# Minibinder design against a hemerythrin-like domain-containing protein

The target is a hemerythrin-like domain-containing protein from Azoarcus taiwanensis.

Target sequence: MWNKSLETGIRELDLQHQELLEIANELERCVNDGNPHRAWQEVLPRLSGYALFHFATEENLLIGLPSVAKELAAHIAEHRTFATKVEELRTSAPDLDGLREFIDYLQKWLVAHIGHSDQALVALVSAAHRTCKNRTA

Starting minibinder sequence: MSALEEAFRELMSDDASDDALDRLYRFMLRRYAEIVASGIELDDEDRAILREAQRAFREDDDMRGFIRRMYRLLERLEERAAQ

Here is the predicted structure of the unmutated complex.
Amino acid sequence: MWNKSLETGIRELDLQHQELLEIANELERCVNDGNPHRAWQEVLPRLSGYALFHFATEENLLIGLPSVAKELAAHIAEHRTFATKVEELRTSAPDLDGLREFIDYLQKWLVAHIGHSDQALVALVSAAHRTCKNRTA
Amino acid sequence: MSALEEAFRELMSDDASDDALDRLYRFMLRRYAEIVASGIELDDEDRAILREAQRAFREDDDMRGFIRRMYRLLERLEERAAQ
């Protein structure tokens, strides 16, 4: 699921993206291996906690930049969509088919978010750093 | 001895490769996420340690500085989780 086309060039984000996708893969493997209880009790909480940490990393990168309030709000909204969906799963009792559908949604959502929204985030960070460096030089 | 402690000891030698340090980075953050997901809350000192760890890596590309600070944070959090 991870591939080089998903790299942002920010080492912190690239390392976190790789781990986030690996946890999502582990969730799928647990279900495919017939261990939905482990997926539910062990792997999903790790995915949720890691995602929240990772999203805060991205939001903090934008909060520190001047004049990106609209982009920050859009990024927070995407993150909230993911967090809401995970919380819906955690409070429901899906059967195996429902759990598998949810995992497929999460994996597709993550790849799309990393491959599109996070690339746009990095472009904003890079542009702001060039502006800041010019003013301090 | 925990898997984290063993990994930290082995990988923080002067000879650790960049790839090994990247794997330790990922492992430590995974462990952090597990602890926080279990309901452990960060106090002000914990948040300061985390900010400085992330700043060292983000601004100075100081992966070893990140790992040392993160290890200290995880020790604090695991101690509270065991209580």

All structures here are predicted, and each effect comes from comparing modelled interfaces rather than from measurement.

## 1. Ser38 to His

The first candidate changes Ser38, in the binder's second helix, to His. The serine makes no consistent contact with the target. Computed binding goes up, and this design becomes the parent sequence. His38 just reaches the target's Pro45, so the larger ring may extend the edge of the interface, although so light a contact is only a partial explanation.

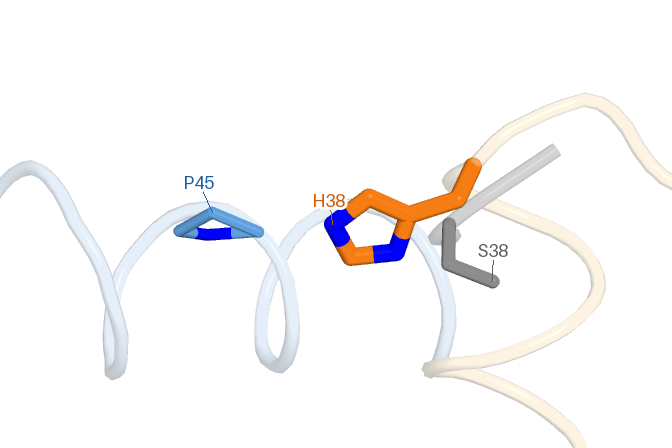
Ser38 to His near target Pro45, with the old side chain in gray, the new one in orange and target residues in blue. In every panel, a dashed line is a polar contact in that particular model; the text goes by what most predictions agree on, which may be fewer bonds.

## 2. Tyr32 to Phe and Asp61 to Asn

Binder Tyr32, in helix 2, becomes Phe, and Asp61, in a loop, becomes Asn. The tyrosine rests against target Phe53, while the aspartate forms a salt bridge with target Arg11. The pair underperforms in silico and is dropped. Phe32 keeps the aromatic contact, but neutral Asn61 only grazes Arg11. Either the lost charge pairing or the missing tyrosine hydroxyl could be responsible.

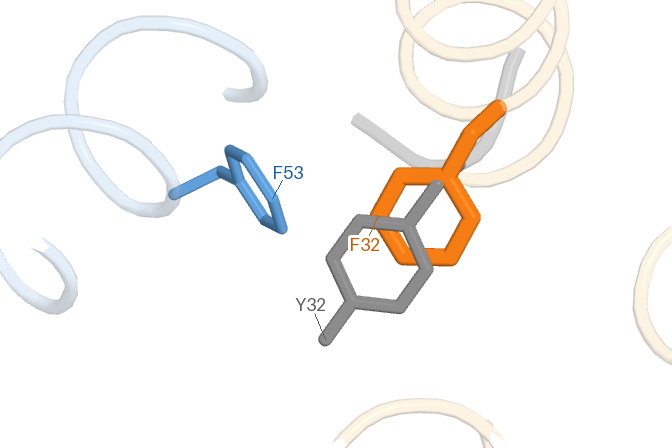
Tyr32 to Phe beside target Phe53.

## 3. Glu34 to Leu

Leu replaces Glu34, a helix 2 residue of the binder that lies along target Arg46 and forms a salt bridge with it. The predicted effect is negative, so the parent sequence stays. Leu34 hardly meets Arg46, and a new hydrogen bond from binder Gln54 to target Thr57 does not compensate. The arginine probably needs an acidic partner, especially with the binder's positively charged Arg30 nearby.

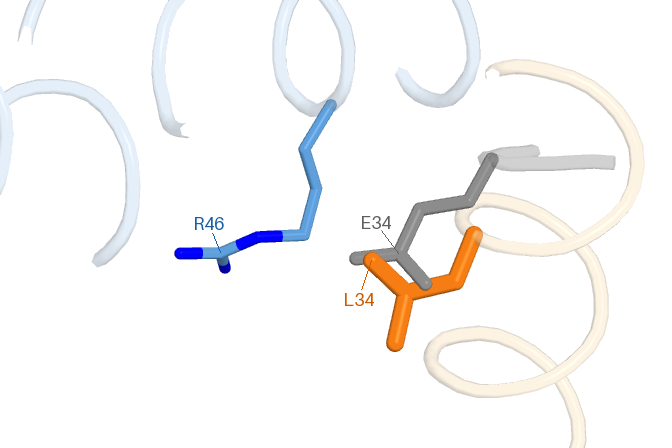
Glu34 to Leu beside target Arg46.

## 4. Met63 to Glu

In the binder's fourth helix, Met63 becomes Glu. The methionine brushes target Arg11 and Leu15. This candidate is less likely to bind, by the model, and is set aside. Glu63 forms a salt bridge with Arg11, but the one between binder Arg58 and target Glu12 disappears. Trading one ion pair for another may gain little, and a carboxylate is plausibly a poorer neighbor than methionine for the nonpolar Leu15.

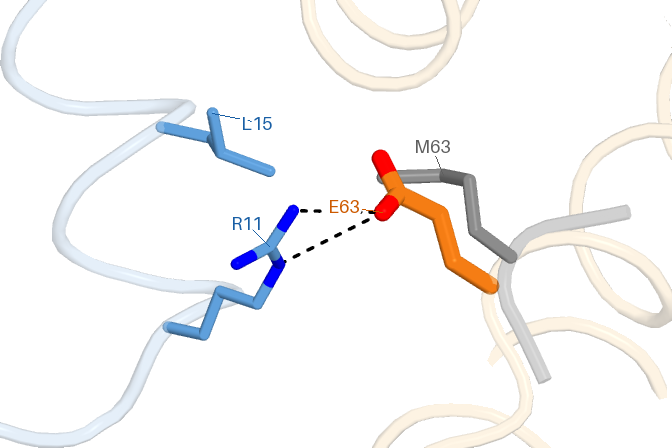
Met63 to Glu with target Arg11 and Leu15.

## 5. Ala7 to His

Ala7, in the binder's first helix, has no regular contact with the target and is changed to His. Computed binding is essentially unchanged, and Ala7 is retained. The histidine finds no partner either, as expected for a position away from the interface. Elsewhere, binder Arg26 stops packing against target Glu19, with no evident cost.

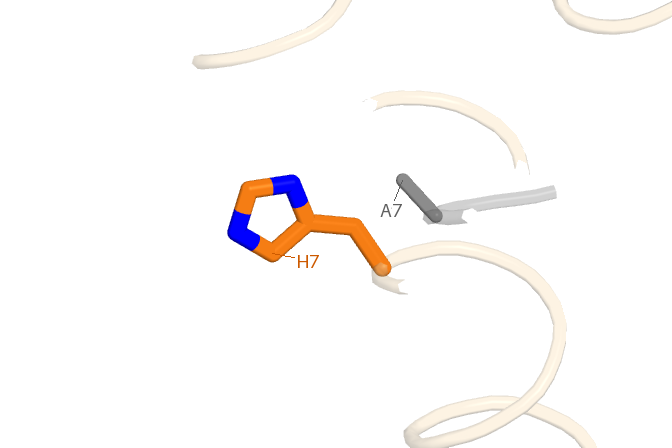
Ala7 to His, with no target residue close enough to be drawn.

## 6. Ala37 to Gly

This candidate removes the methyl group of binder Ala37, in helix 2, which lightly touches target Pro45 and Gly49. The change is expected to enhance affinity and enters the parent sequence.

The Gly37 backbone makes a hydrogen bond to target Arg90. Next door, binder His38 now rests on target Pro45 and hydrogen bonds to the backbone of target Gln41, while binder Phe66 meets target Phe53. Packing is lost between binder Arg26, Leu29 and Phe57 and target Glu19, Gln16 and Leu15, respectively. Glycine usually costs helix stability, but here it may let the end of the helix settle closer to the target.

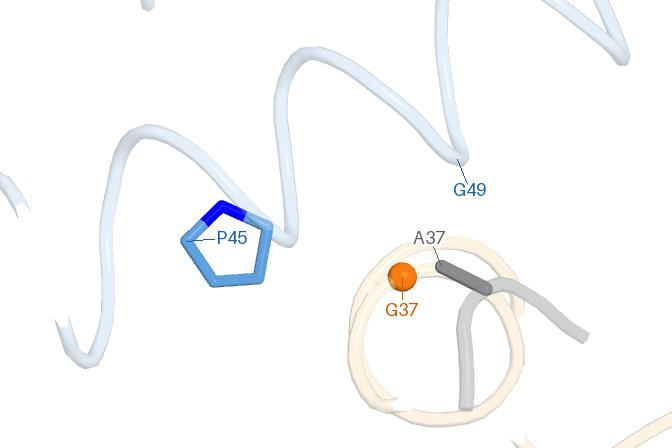
Ala37 to Gly near target Pro45 and Gly49.

## 7. Arg26 to Ile

Binder Arg26, in helix 2, forms a salt bridge with target Glu19 and is replaced by Ile. The predicted effect is neutral, and the arginine stays. Ile26 only skims target Leu15 and Glu19. The salt bridge therefore seems dispensable, perhaps because binder Arg30 can also pair with Glu19.

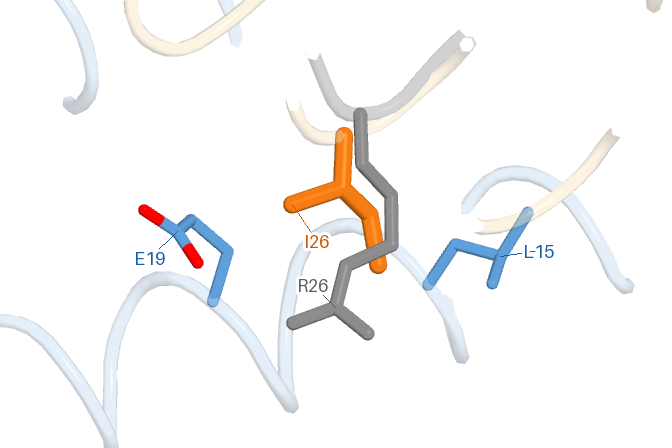
Arg26 to Ile with target Leu15 and Glu19.

## 8. Arg26 to Gly and Leu29 to Trp

Two helix 2 residues of the binder change together: Arg26, the partner of target Glu19, becomes Gly, and Leu29, which sits against target Tyr50 and Phe53, becomes Trp. Computed binding goes down sharply, and both changes are discarded. The model cannot place the binder reliably, so no new contacts can be assigned. Tryptophan may be too large for the leucine's space, and a mid-helix glycine may loosen the main binding helix. This candidate cannot separate the two effects.

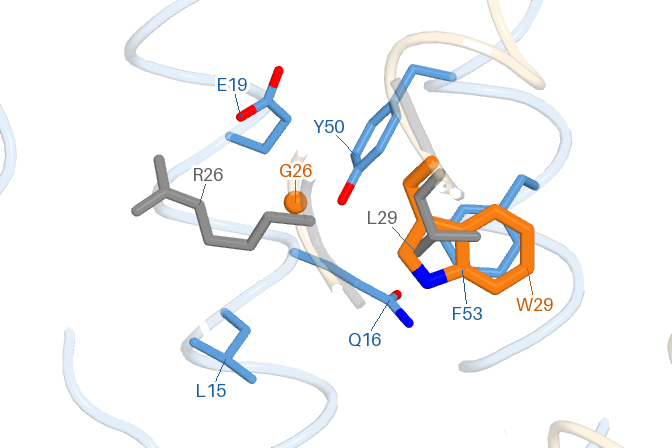
Leu29 to Trp and Arg26 to Gly, with target Leu15, Gln16, Glu19, Tyr50 and Phe53.

## 9. Asp18 to Glu and Phe57 to Ala

Binder Asp18, in helix 2, becomes Glu, and Phe57, in helix 3, becomes Ala. The aspartate scarcely reaches target Arg11, whereas the phenylalanine lies against target Arg11 and Glu12. The candidate outperforms the parent sequence in silico and takes its place.

Glu18 engages Arg11 through a salt bridge and a hydrogen bond involving the backbone, while Ala57 keeps only a faint contact with Glu12. Binder Tyr25 now packs against target Glu12, and binder Leu29 regains target Gln16. The longer acid probably reaches the arginine more easily, and removing the ring may make room around these charged residues. Neither change is tested alone, so the credit belongs to the pair.

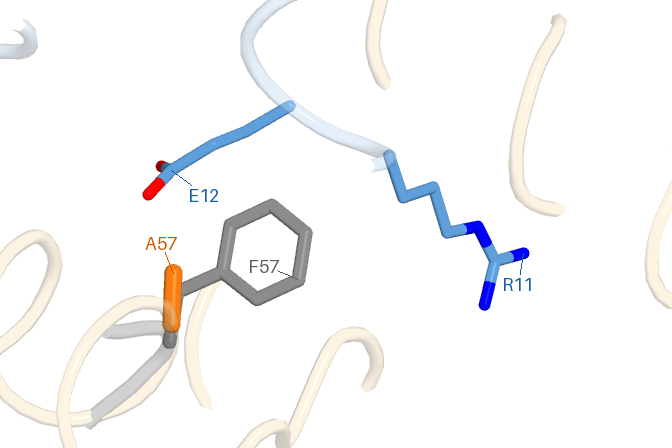
Phe57 to Ala beside target Arg11 and Glu12.

## 10. Glu41 to Val

Val replaces Glu41, a binder loop residue with no persistent target contact. By the model, the candidate is about as likely to bind as the parent sequence, which is kept. Val41 also stays clear of the target, suggesting that charge at this position matters little to the interface.

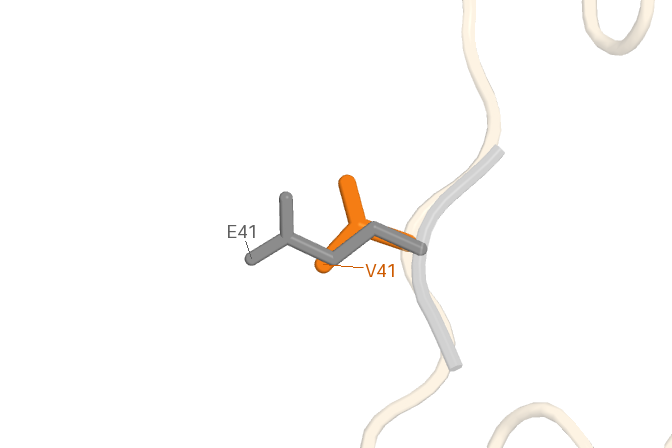
Glu41 to Val, with no target residue near enough to show.

## 11. Met28 to Phe

Binder Met28 belongs to helix 2 but has no stable contact with the target, and here it becomes Phe. Computed binding holds level, and the change is not adopted. Phe28 makes no lasting contact either. Even on the main binding helix, an aromatic ring seems to add nothing unless it reaches the target.

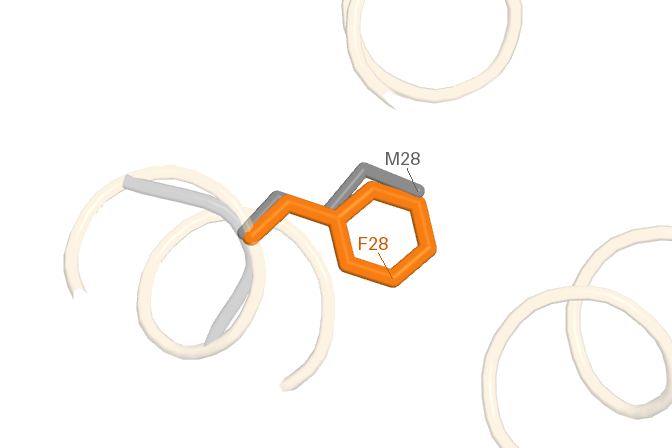
Met28 to Phe, with no target residue within drawing range.

## 12. Tyr25 to Arg

Binder Tyr25, in helix 2, lies against target Glu12 and Leu15 and hydrogen bonds to target Gln16. It is changed to Arg. No clear shift in affinity is predicted, so the tyrosine remains.

Arg25 keeps the Leu15 contact and forms a salt bridge with Glu12, and binder Gln54 gains a hydrogen bond to target Thr57. In exchange, the hydrogen bond to Gln16 goes, as does the one between binder Glu18 and target Arg11, and binder Asp22 and Arg26 no longer pack on Leu15. The gains and losses appear to cancel.

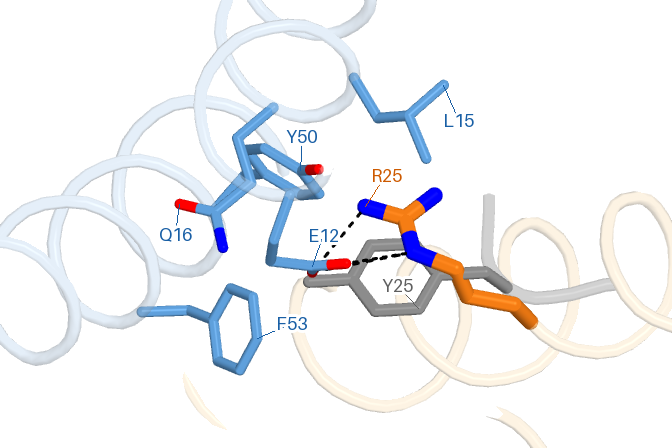
Tyr25 to Arg with target Glu12, Leu15, Gln16, Tyr50 and Phe53.

## 13. Leu21 to Glu and Asp61 to Gly

Leu21, in the binder's helix 2, becomes Glu, and the loop residue Asp61 becomes Gly. The leucine grazes target Arg11, and in the current parent sequence the aspartate no longer holds a steady target contact. The candidate performs about the same in silico and is not carried forward. Glu21 forms a salt bridge with Arg11 and binder Glu18 gains packing there, while Gly61 stays off the target. With binder Glu18 and Asp22 already paired to Arg11, a further acid may be redundant.

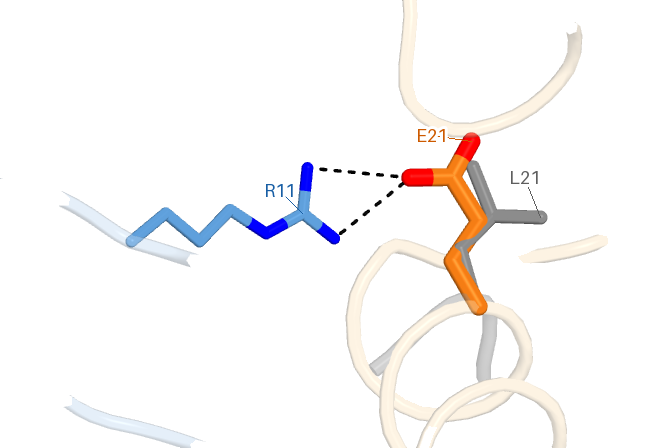
Leu21 to Glu beside target Arg11.

## 14. Gly37 to Ala

This candidate restores Ala at binder position 37 in helix 2, where the glycine now only lightly touches target Pro45, Gly49 and Arg90. The change is expected to reduce affinity, and Gly37 is kept.

Ala37 itself packs against Pro45, but binder His38 loses both its Pro45 contact and its hydrogen bond to the target's Gln41 backbone. Binder Ala33 also loses its packing on target Arg46, while binder Arg26 gains some on target Gln18. Together with candidate 6, this suggests that the methyl group acts as a spacer that holds His38 away from the target.

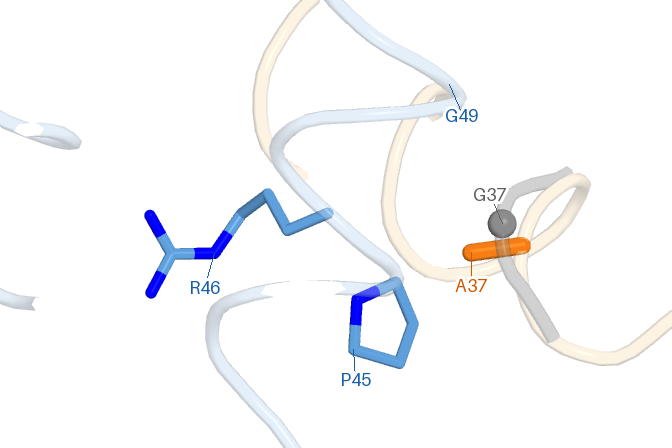
Gly37 to Ala with target Pro45, Arg46 and Gly49.

## 15. Leu29 to Glu

Glu replaces binder Leu29, which sits in the middle of helix 2 against target Gln16, Tyr50 and Phe53. The predicted effect is strongly negative, and the parent sequence stands. The model no longer finds a dependable binding arrangement. Burying a charge against two aromatic rings is probably costly, and this single change shows how much the predicted interface depends on position 29.

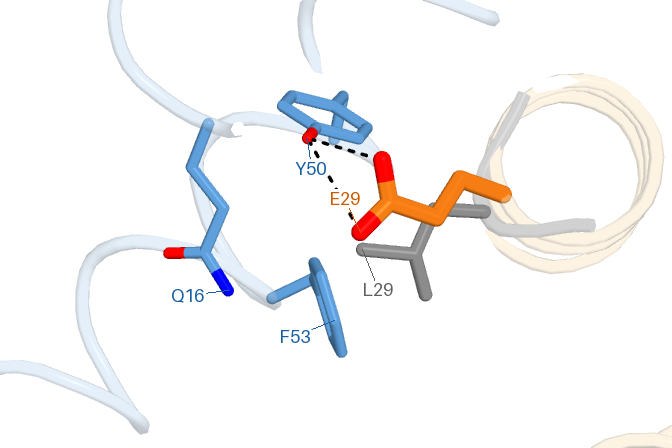
Leu29 to Glu with target Gln16, Tyr50 and Phe53.

## 16. Arg26 to Ala and Tyr32 to Arg

In the binder's helix 2, Arg26 becomes Ala and Tyr32 becomes Arg. Arg26 lies on target Leu15, hydrogen bonds to target Gln18 and pairs with target Glu19, while Tyr32 rests against target Phe53. The candidate is far less likely to bind, by the model, and is rejected. Its position on the target is too uncertain to describe contacts. The earlier tolerance of Ile26 casts suspicion on the charge introduced beside Phe53, but alanine is smaller than isoleucine, and either change could contribute.

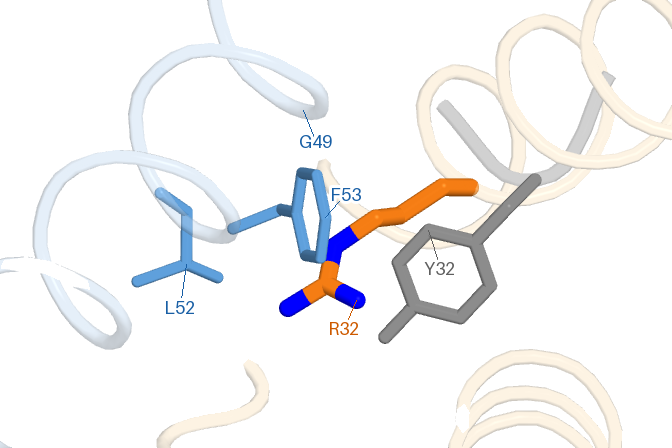
Tyr32 to Arg near target Gly49, Leu52 and Phe53.

## The final design and what the target favors

The best design is candidate 9, which carries Asp18 to Glu, Ala37 to Gly, Ser38 to His and Phe57 to Ala. Its computed binding is far above that of the starting design, and its interface is predicted with confidence.

Final sequence: MSALEEAFRELMSDDASEDALDRLYRFMLRRYAEIVGHGIELDDEDRAILREAQRAAREDDDMRGFIRRMYRLLERLEERAAQ

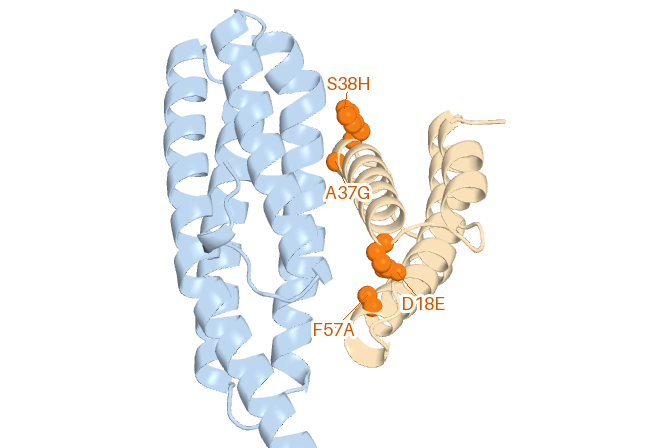
The final complex, with the target in pale blue, the binder in pale orange and side chains that differ from the start as orange spheres.

The predictions favor an interface carried by the binder's second helix, with a nonpolar center. Binder Leu29 and Ala33 cover target Tyr50, and binder Leu29, Tyr32, Leu50 and Phe66 gather around target Phe53. Position 29 appears to need a medium-sized hydrophobic side chain, and position 32 is best left as Tyr.

Around this center, the model favors complementary charges: binder Glu18 and Asp22 for target Arg11, with a small residue at binder position 57, and binder Glu34 for target Arg46. Binder Arg26 and Arg30 pair with target Glu19, although position 26 tolerates Ile, and binder Tyr25 can give way to Arg beside target Glu12 and Leu15. At the end of the helix, binder Gly37 with His38 gives the preferred fit to target Gln41 and Pro45.

The predictions argue against a charge at binder position 29, a leucine in place of Glu34, a methyl group at 37 and an acid at 63. Trp29 and Arg32, each tested only alongside a very small residue at 26, are also best avoided. Further acids around target Arg11 bring no computed gain, nor do the changes tried away from the interface.